# Fitting a nanobody to an anti-restriction SAMase

The site on this anti-restriction SAMase poses a mixed chemical problem. Nonpolar side chains lie among charged groups and exposed backbone, so a binder must cover greasy surface while compensating the polar atoms it takes out of water. Here a nanobody (VHH) is varied one mutant at a time, and each mutant is made from and compared with the best design so far, called the incumbent. Every structure and every shift in binding is a computational prediction, unchecked by experiment.

Target sequence: MYRIYASAYRQSNAECVNLALHCKALRTVQDMFGVIPVTLTGKFDNAYELSMVFPVDGIYEIRQAVKLFCKAFEQDCIMVVTDDNDAIFMDSPYPGKPAGKFVSKTEAEMEAGQFTAWTYDGEQFWVVEA

Starting nanobody: QWQLVESGGGLVQAGGSLRLSCTASGFTSPPEEMGWYRQTAGNEREWVAWIAINGRAMYADSVKGRFTISRDNAKNTVYLQMNSLKPEDTAVYYCAADEKYRPRRATPDYWGQGTPVTVSS

Predicted structure:
């Protein structure tokens, strides 16, 4: 029903610390939600990062994901993507802010454009178009 | 200083319609993003509809097909046409805005004072 996109990376950490946080977050998501999150690569705020995507069924699980990433992993927000590819940024746990459509891009489109934030799932690049 | 002034709230019977307006003042160019949030009794404020300066609109699932957001950039005004109103739409409706789009920001920078909407059954 919903997809959660989130990262446990922090800009000031050494890469080894961020990798450990990522692995801890993957395990915690698996334990809390009973799903296997998929690791993504991406870029945000001039830095490369690992992130993850996992499915949730509804609002209760979205609130749990917000609490996990925004409180325990101290992230500014998570991104919630609907079945219609609407992207919404959410922090603890209100009110959310619509960001745009979550759309895939080819390698050629990525090279032709100037995208400052994106994720890569091993097959396609994804960006938010406002 | 930015000022957001809402109007158009009131009492309406279920199945009816209302149109909310919000006029922004105190800026040199239109805000890049504007929209509407609402707060029902006992709940947190929630997103309703959001519109970018280019006219692209987004809607919460609970209002898709019933509500329409639009903007008039010449008047710095955003509108919310609310049709087929239900008692669960009863809330205080808040206008909100950002001067510029910023990714990974989950809360608008500017808020109106709110306009109450009551939908009777």
């Amino acid at each position: 029903m919903y997809r959660i996109y989130a990262s446990a990376y922090r800009q000031s950490n050494a890469e080894c610390v961020n990798l450990a946080l990522h692995c801890k977050a993957l395990r915690t998501v698996q334990d809390m939600f009973g799903v296997i999150p998929v690791t993504l690569t991406g870029k945000f705020d001039n830095a490369y990062e690992l992130s993850m995507v996992f499915p949730v069924d509804g609002i209760y699980e979205i609130r749990q994901a917000v609490k996990l990433f925004c409180k325990a992993f101290e992230q500014d927000c998570i991104m919630v993507v609907t079945d219609d590819n609407d992207a919404i940024f959410m922090d603890s746990p209100y009110p959310g802010k619509p960001a745009g459509k979550f759309v895939s891009k080819t390698e050629a489109e990525m090279e032709a454009g100037q995208f400052t934030a994106w994720t890569y799932d091993g097959e396609q690049f994804w960006v938010v178009e406002a | 200083q930015w000022q957001l002034v809402e109007s158009g709230g009131g009492l309406v019977q279920a199945g009816g319609s209302l149109r909310l307006s919000c006029t922004a003042s105190g800026f040199t160019s239109p805000p890049e993003e504007m929209g509407w949030y609402r707060q029902t009794a006992g709940n947190e404020r929630e997103w309703v509809a959001w519109i970018a300066i280019n006219g692209r609109a987004m809607y919460a699932d609970s209002v898709k097909g019933r509500f329409t957001i639009s903007r008039d950039n010449a008047k710095n005004t955003v509108y919310l046409q609310m049709n087929s109103l239900k008692p669960e739409d009863t809330a205080v409706y808040y206008c909100a805005a950002d001067e510029k789009y910023r990714p990974r920001r989950a809360t608008p920078d500017y808020w109106g004072q709110g306009t109450p909407v009551t939908v009777s059954s």

Residues are numbered sequentially along each chain, without an antibody numbering scheme. In the starting model, the binder's Glu33 and Asp98 form salt bridges with target Lys97, while its Tyr37, Trp47 and Trp50 lie along the target stretch from Pro95 to Pro98. Of the binding loops, CDR2 reaches the target's C-terminal Ala130, and CDR3 extends to target Phe44 and Phe89.

## CDR3 and CDR2 around target Lys97 and the C-terminus

The first mutant carries A106I in CDR3. The binder's Ala106 nestles against target Phe89, Met90 and Asp91, and its backbone hydrogen-bonds to that of target Lys97. Predicted binding is greatly reduced, and the starting design remains the incumbent. The mutant cannot be placed reliably on the target. A branched isoleucine probably needs more room than is available where the two backbones come so close.

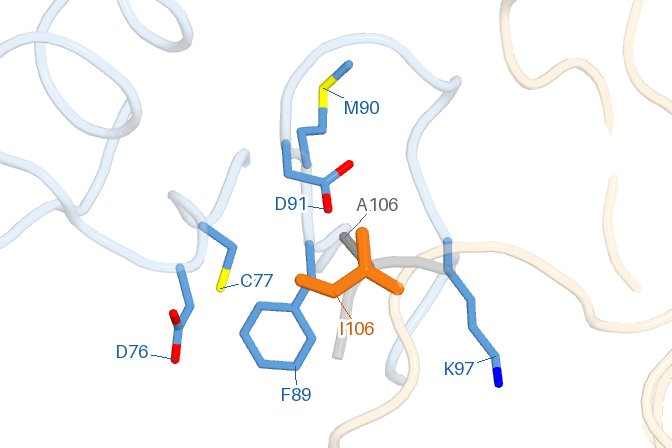
A106I is shown with the old side chain in gray, the new one in orange, and target residues including Phe89, Met90, Asp91 and Lys97 in blue. The close-ups each come from a single predicted structure, whose polar contacts are dashed; only those that persist from model to model count as bonds in the text.

Next, R56H in CDR2 comes with R105Q in CDR3. Binder Arg56 hydrogen-bonds to the backbone of target Glu129 and rests on Ala130, whereas binder Arg105 only grazes target Phe89 and Lys97. The pair is predicted to improve binding, and this mutant becomes the incumbent. His56 hardly reaches target Ala130, but Gln105 lies against target Lys97 and hydrogen-bonds to it. Binder Tyr101 and Ala106 gain hydrogen bonds to the target backbone at Ala99 and Gly96, respectively, while binder Pro103 leaves target Phe44. A neutral amide plausibly suits a neighboring lysine better than another positive charge does, although this mutant alone cannot apportion the credit.

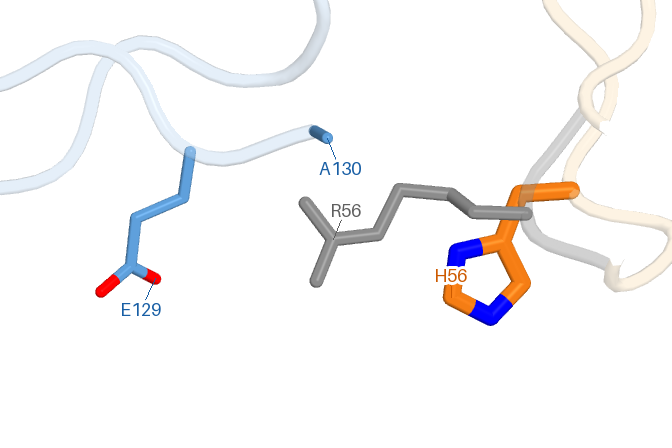
R56H is shown beside target Glu129 and Ala130.

H56R then restores arginine where the binder's histidine brushes target Ala130. Predicted binding is improved, giving a new incumbent that differs from the start only by R105Q. Arg56 lies against target Lys101 and Ala130 and hydrogen-bonds to the backbone of Glu129 and Ala130, and binder Asp61 gains a hydrogen bond to target Tyr2. Arginine's reach and hydrogen-bond donors seem well matched to the oxygens at the end of the target chain. This mutant also isolates R105Q as favorable in its own right.

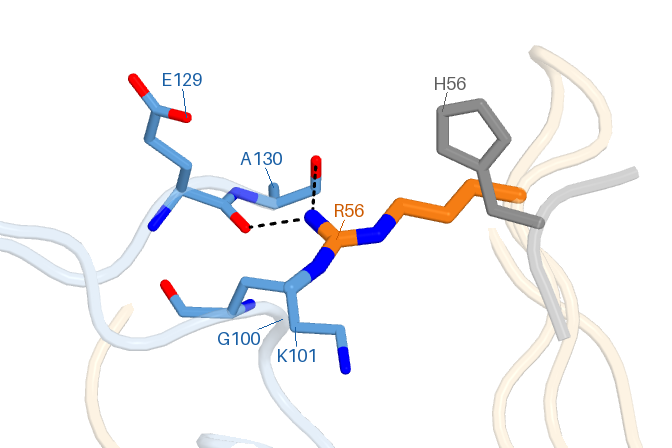
H56R appears with target Gly100, Lys101, Glu129 and Ala130.

W50D replaces a CDR2 tryptophan that covers target Lys97 and Pro98. This mutant is predicted to bind far worse, and no dependable complex emerges. Aspartate might look like a partner for lysine, but it probably cannot make up for a broad ring lying over the proline and the lysine's hydrocarbon stem.

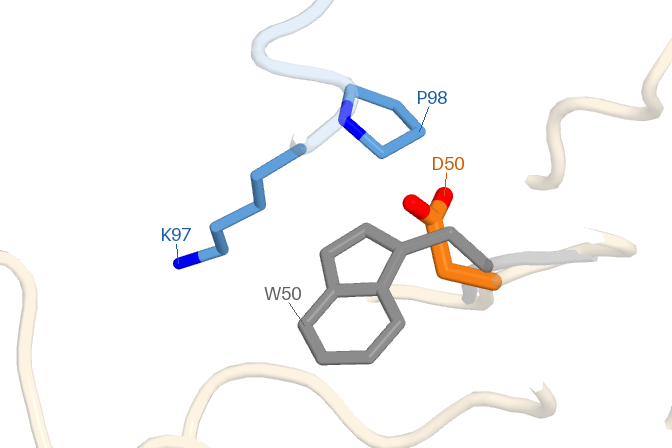
W50D is overlaid on the incumbent's pose, next to target Lys97 and Pro98.

## The target's Pro98 and its phenylalanine patch

M58H and A106E arrive together. The binder's framework residue Met58 touches target Pro98 and Gly100, and its Ala106 still sits against target Phe89, Met90 and Asp91, bonded to the Lys97 backbone. Predicted binding is sharply reduced, with no trustworthy bound arrangement. Glutamate may crowd its surroundings and repel target Asp91, while histidine may fit less readily than flexible methionine. Either substitution could be responsible.

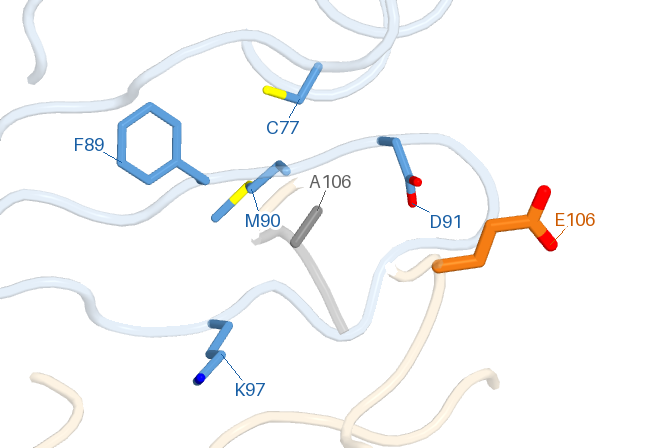
A106E is laid onto the incumbent's pose among target Cys77, Phe89, Met90, Asp91 and Lys97.

Another mutant combines R104T and P108G, both in CDR3. Binder Arg104 lies across target Phe44, Cys77 and Phe89, and binder Pro108 leans on target Lys97. The combination is predicted to impair binding severely, and the model leaves the binder's position uncertain. Threonine lacks arginine's long reach over aromatic rings, and glycine frees a backbone that proline restrains, so lost packing and a looser loop are both plausible causes.

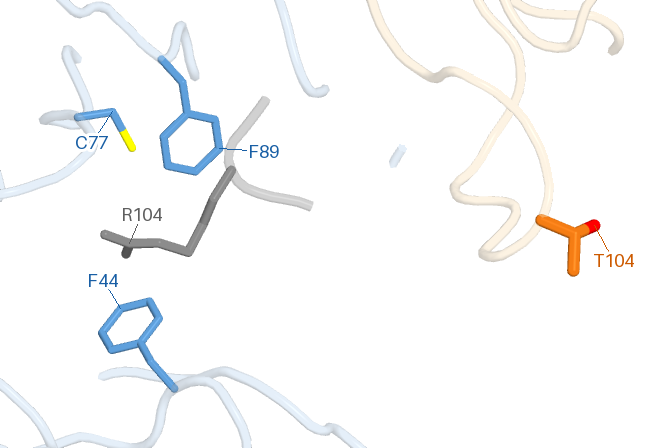
R104T is superimposed on the incumbent's pose near target Phe44, Cys77 and Phe89.

M58L with R104D again alters the binder's methionine on target Pro98 and Gly100 and its arginine on the phenylalanine patch. Here predicted binding is much reduced, and the new contacts cannot be assigned with confidence. A short carboxylate is probably a poor partner for aromatic faces. Leucine is chemically the milder substitution, but it is not tested alone and cannot be assumed harmless.

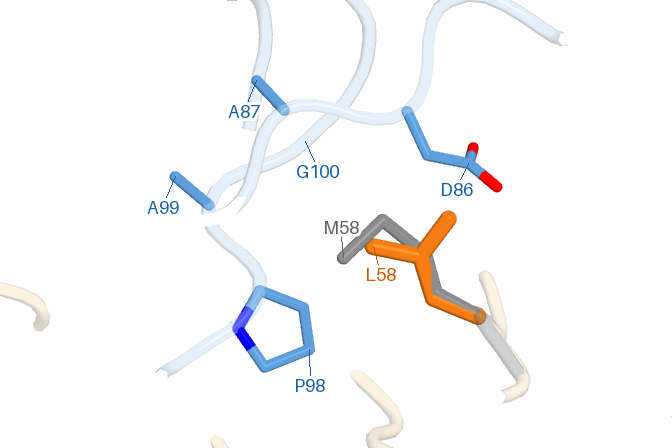
M58L is drawn in the incumbent's pose with target Asp86, Ala87, Pro98, Ala99 and Gly100.

A106D changes only the binder alanine that meets target Phe89, Met90, Asp91 and the Lys97 backbone. The mutant is predicted to bind much worse and finds no convincing placement. Repulsion from target Asp91 may contribute, but since uncharged isoleucine also fares badly, limited space is the simplest explanation for all the substitutions here.

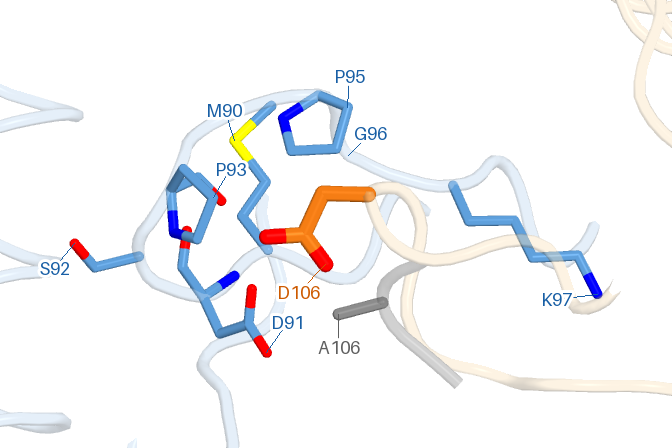
A106D is set onto the incumbent's pose beside target residues including Met90, Asp91, Gly96 and Lys97.

## The target strand from Lys97 to Gly100

Y101R replaces a CDR3 tyrosine that contacts target Ala99 and Ala130 and hydrogen-bonds to the Ala99 backbone. Predicted binding is essentially unchanged, so the incumbent keeps tyrosine. Arginine preserves the hydrogen bond and the Ala130 contact, suggesting that an aromatic ring is optional. Elsewhere, binder Arg45 takes over from Thr107 in touching target Pro95, and binder Arg104 gains a salt bridge to target Glu49. Binder Asp61, however, loses its bond to target Tyr2 and approaches the like charge of target Asp84. These gains and losses may roughly cancel.

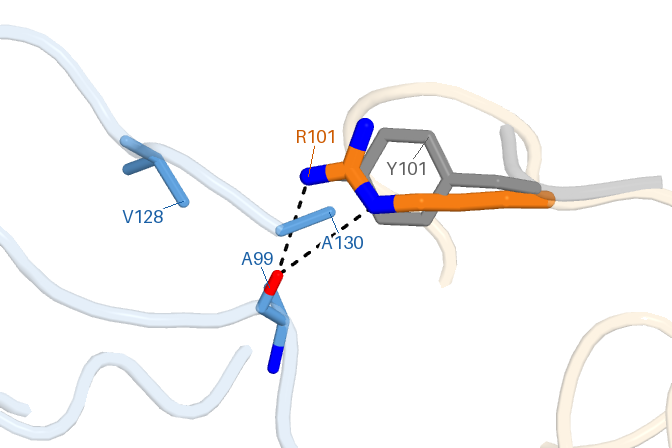
Y101R is shown with target Ala99, Val128 and Ala130.

D98L puts leucine in place of the CDR3 aspartate that forms a salt bridge with target Lys97. The substitution is predicted to impair binding greatly. Leucine still touches the lysine, but the charge pairing is gone. Hydrogen bonds from binder Gln105, Arg56 and Asp61 to target Lys97, Ala130 and Tyr2, respectively, also disappear, although binder Asn54 gains one to the Ala130 backbone. Enclosing a lysine while taking away its polar partners is probably too costly for nonpolar contact to repay.

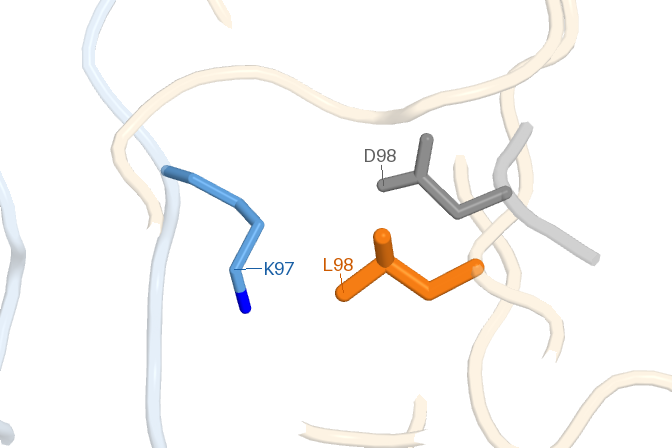
D98L appears next to target Lys97.

A52F enlarges a CDR2 alanine that has no consistent contact with the target. This mutant is predicted to bind better and becomes the incumbent, carrying Gln105 forward. The new ring settles on target Ala99, Gly100 and Ala130, while binder Thr107 slips away from target Pro95. Alanine and glycine leave the target surface low and open, and phenylalanine likely helps by spanning the gap and covering it.

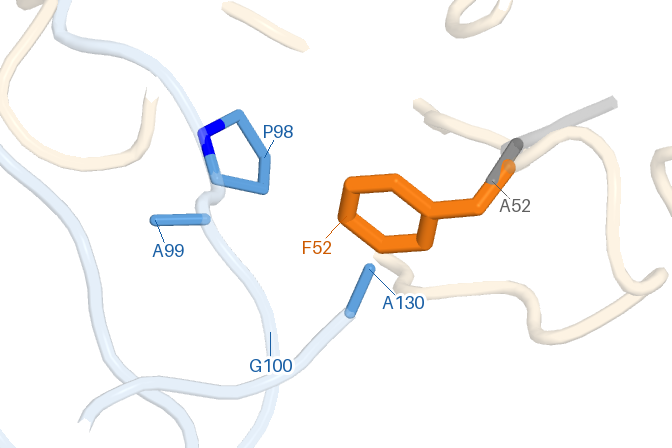
A52F is shown against target Pro98, Ala99, Gly100 and Ala130.

## Along CDR3 and across to CDR2

R104G removes the binder side chain that now rests on target Phe44 and Phe89. Predicted binding is reduced by a wide margin, and no well-defined complex results. This single substitution shows that Arg104 matters in the predictions, as the earlier pairs could only suggest. Glycine, threonine and aspartate all lack its length and flat guanidinium group, so lost coverage of the rings is a reasonable common explanation.

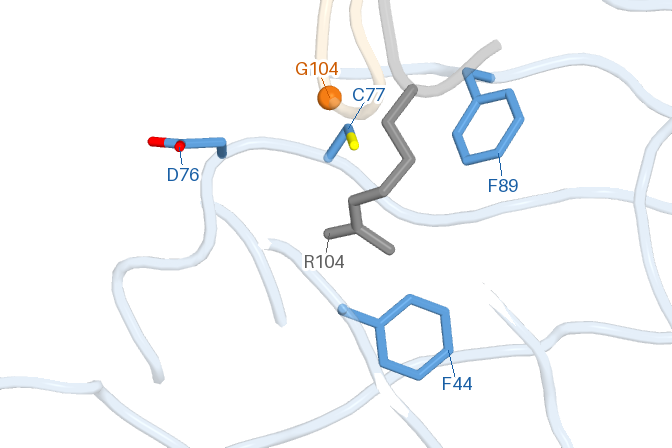
R104G is overlaid on the incumbent's pose with target Phe44, Asp76, Cys77 and Phe89.

P108L exchanges the binder proline beside target Lys97 for leucine. The mutant is predicted to bind worse, though the loss is smaller than for R104G. Leucine maintains contact with the lysine, but binder Gln105 loses both its packing and its hydrogen bond there, and binder Ala106 loses its backbone bond. Proline therefore seems to shape the loop for its neighbors, a role that glycine would not fill either.

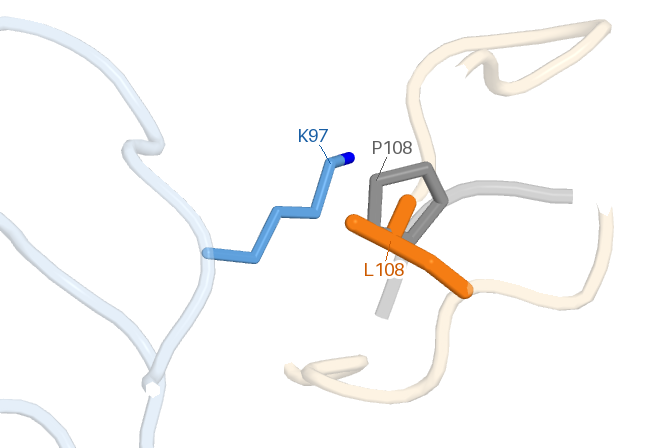
P108L is drawn beside target Lys97.

R56V and Y101T alter binder residues that both touch target Ala130, with Arg56 hydrogen-bonded to its backbone and Tyr101 to that of target Ala99. Together they are predicted to impair binding heavily, leaving no reliable geometry to inspect. Both replacements are short and branched and may not reach the target backbone. Each position has accepted another residue in an earlier mutant, and their separate shares in this loss are unknown.

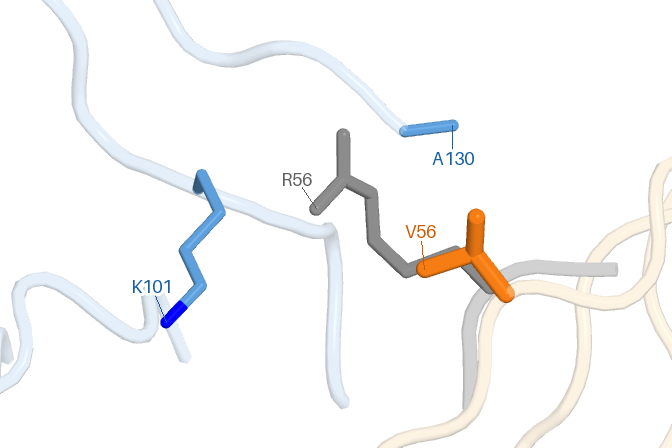
R56V is placed in the incumbent's pose near target Lys101 and Ala130.

F52V trims the binder side chain lying over target Ala99, Gly100 and Ala130. Predicted binding is strongly reduced. Valine, like the original alanine, makes no lasting contact, which suggests that being nonpolar is insufficient without reach. The contacts do not explain why this drop is larger than the gain from A52F.

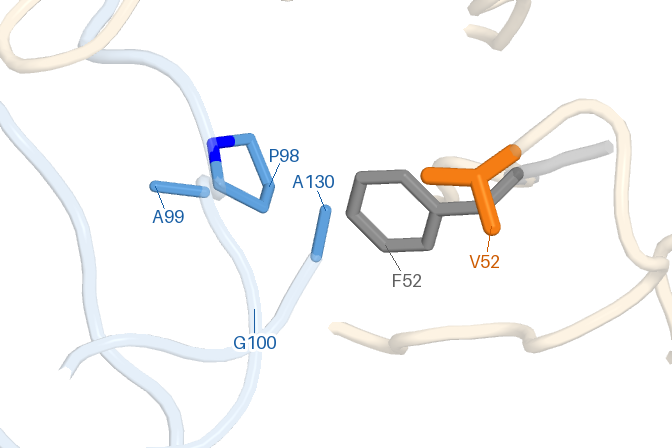
F52V appears with target Pro98, Ala99, Gly100 and Ala130.

T107Y introduces a ring where a CDR3 threonine only skims target Pro95 and Lys97. Predicted binding stays about the same, and threonine is retained. Tyrosine does lie against target Pro95, but perhaps buries too little surface to matter. An added contact need not bring a predicted gain.

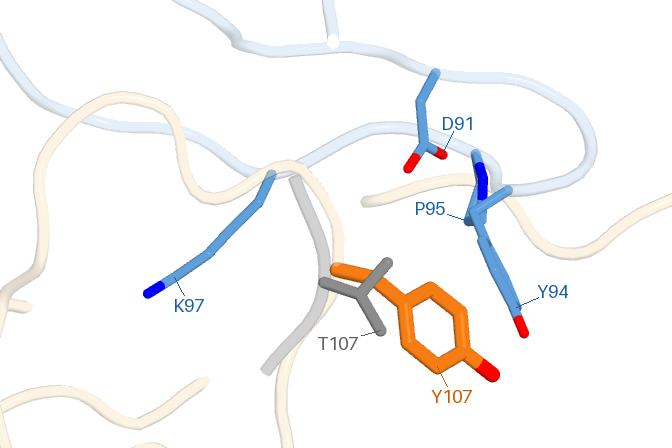
T107Y is shown near target Asp91, Tyr94, Pro95 and Lys97.

M58H is paired with P108E. In the incumbent, Met58 contacts target Asp86, Pro98 and Gly100, and Pro108 adjoins target Lys97. This mutant is predicted to bind far worse, and its orientation on the target is unresolved. Any attraction between glutamate and the lysine may be outweighed by a changed loop shape or by lost methionine packing, and the two cannot be separated here.

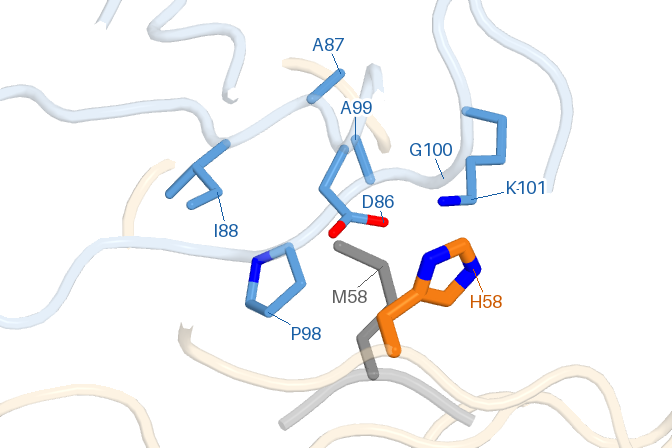
M58H is shown among target residues including Asp86, Ile88, Pro98 and Gly100.

## The interface as a whole

The best design overall carries A52F and R105Q. It is predicted to bind far better than the start, with moderate confidence in the modelled interface.

Final nanobody: QWQLVESGGGLVQAGGSLRLSCTASGFTSPPEEMGWYRQTAGNEREWVAWIFINGRAMYADSVKGRFTISRDNAKNTVYLQMNSLKPEDTAVYYCAADEKYRPRQATPDYWGQGTPVTVSS

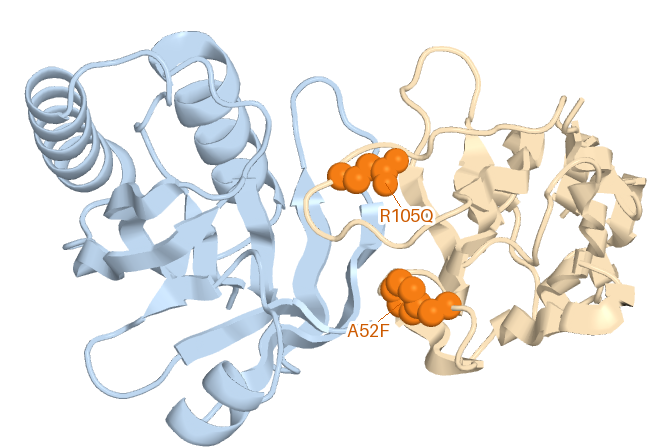
The whole final complex is shown with the target in pale blue, the binder in pale orange, and the side chains that differ from the start as orange spheres.

The predictions favor a binder that surrounds target Lys97 with complementary partners: acids at binder positions 33 and 98, a neutral amide at 105, and the packing surfaces of Trp50 and Pro108. They favor a small alanine at 106, where the backbones meet, and a long arginine at 104, over the target's phenylalanines. Toward the target's C-terminus, they prefer a large ring at binder position 52, arginine at 56, and a long hydrogen-bonding side chain, tyrosine or arginine, at 101. Binder position 107 accepts threonine or tyrosine.

The case for keeping binder Met58 rests only on paired substitutions, and that for Glu33, Tyr37 and Trp47 only on modelled contacts. The clearest things to avoid in the binder are bulk or negative charge at 106, short side chains at 50, 52 and 104, a nonpolar replacement for Asp98, and loss of the proline at 108.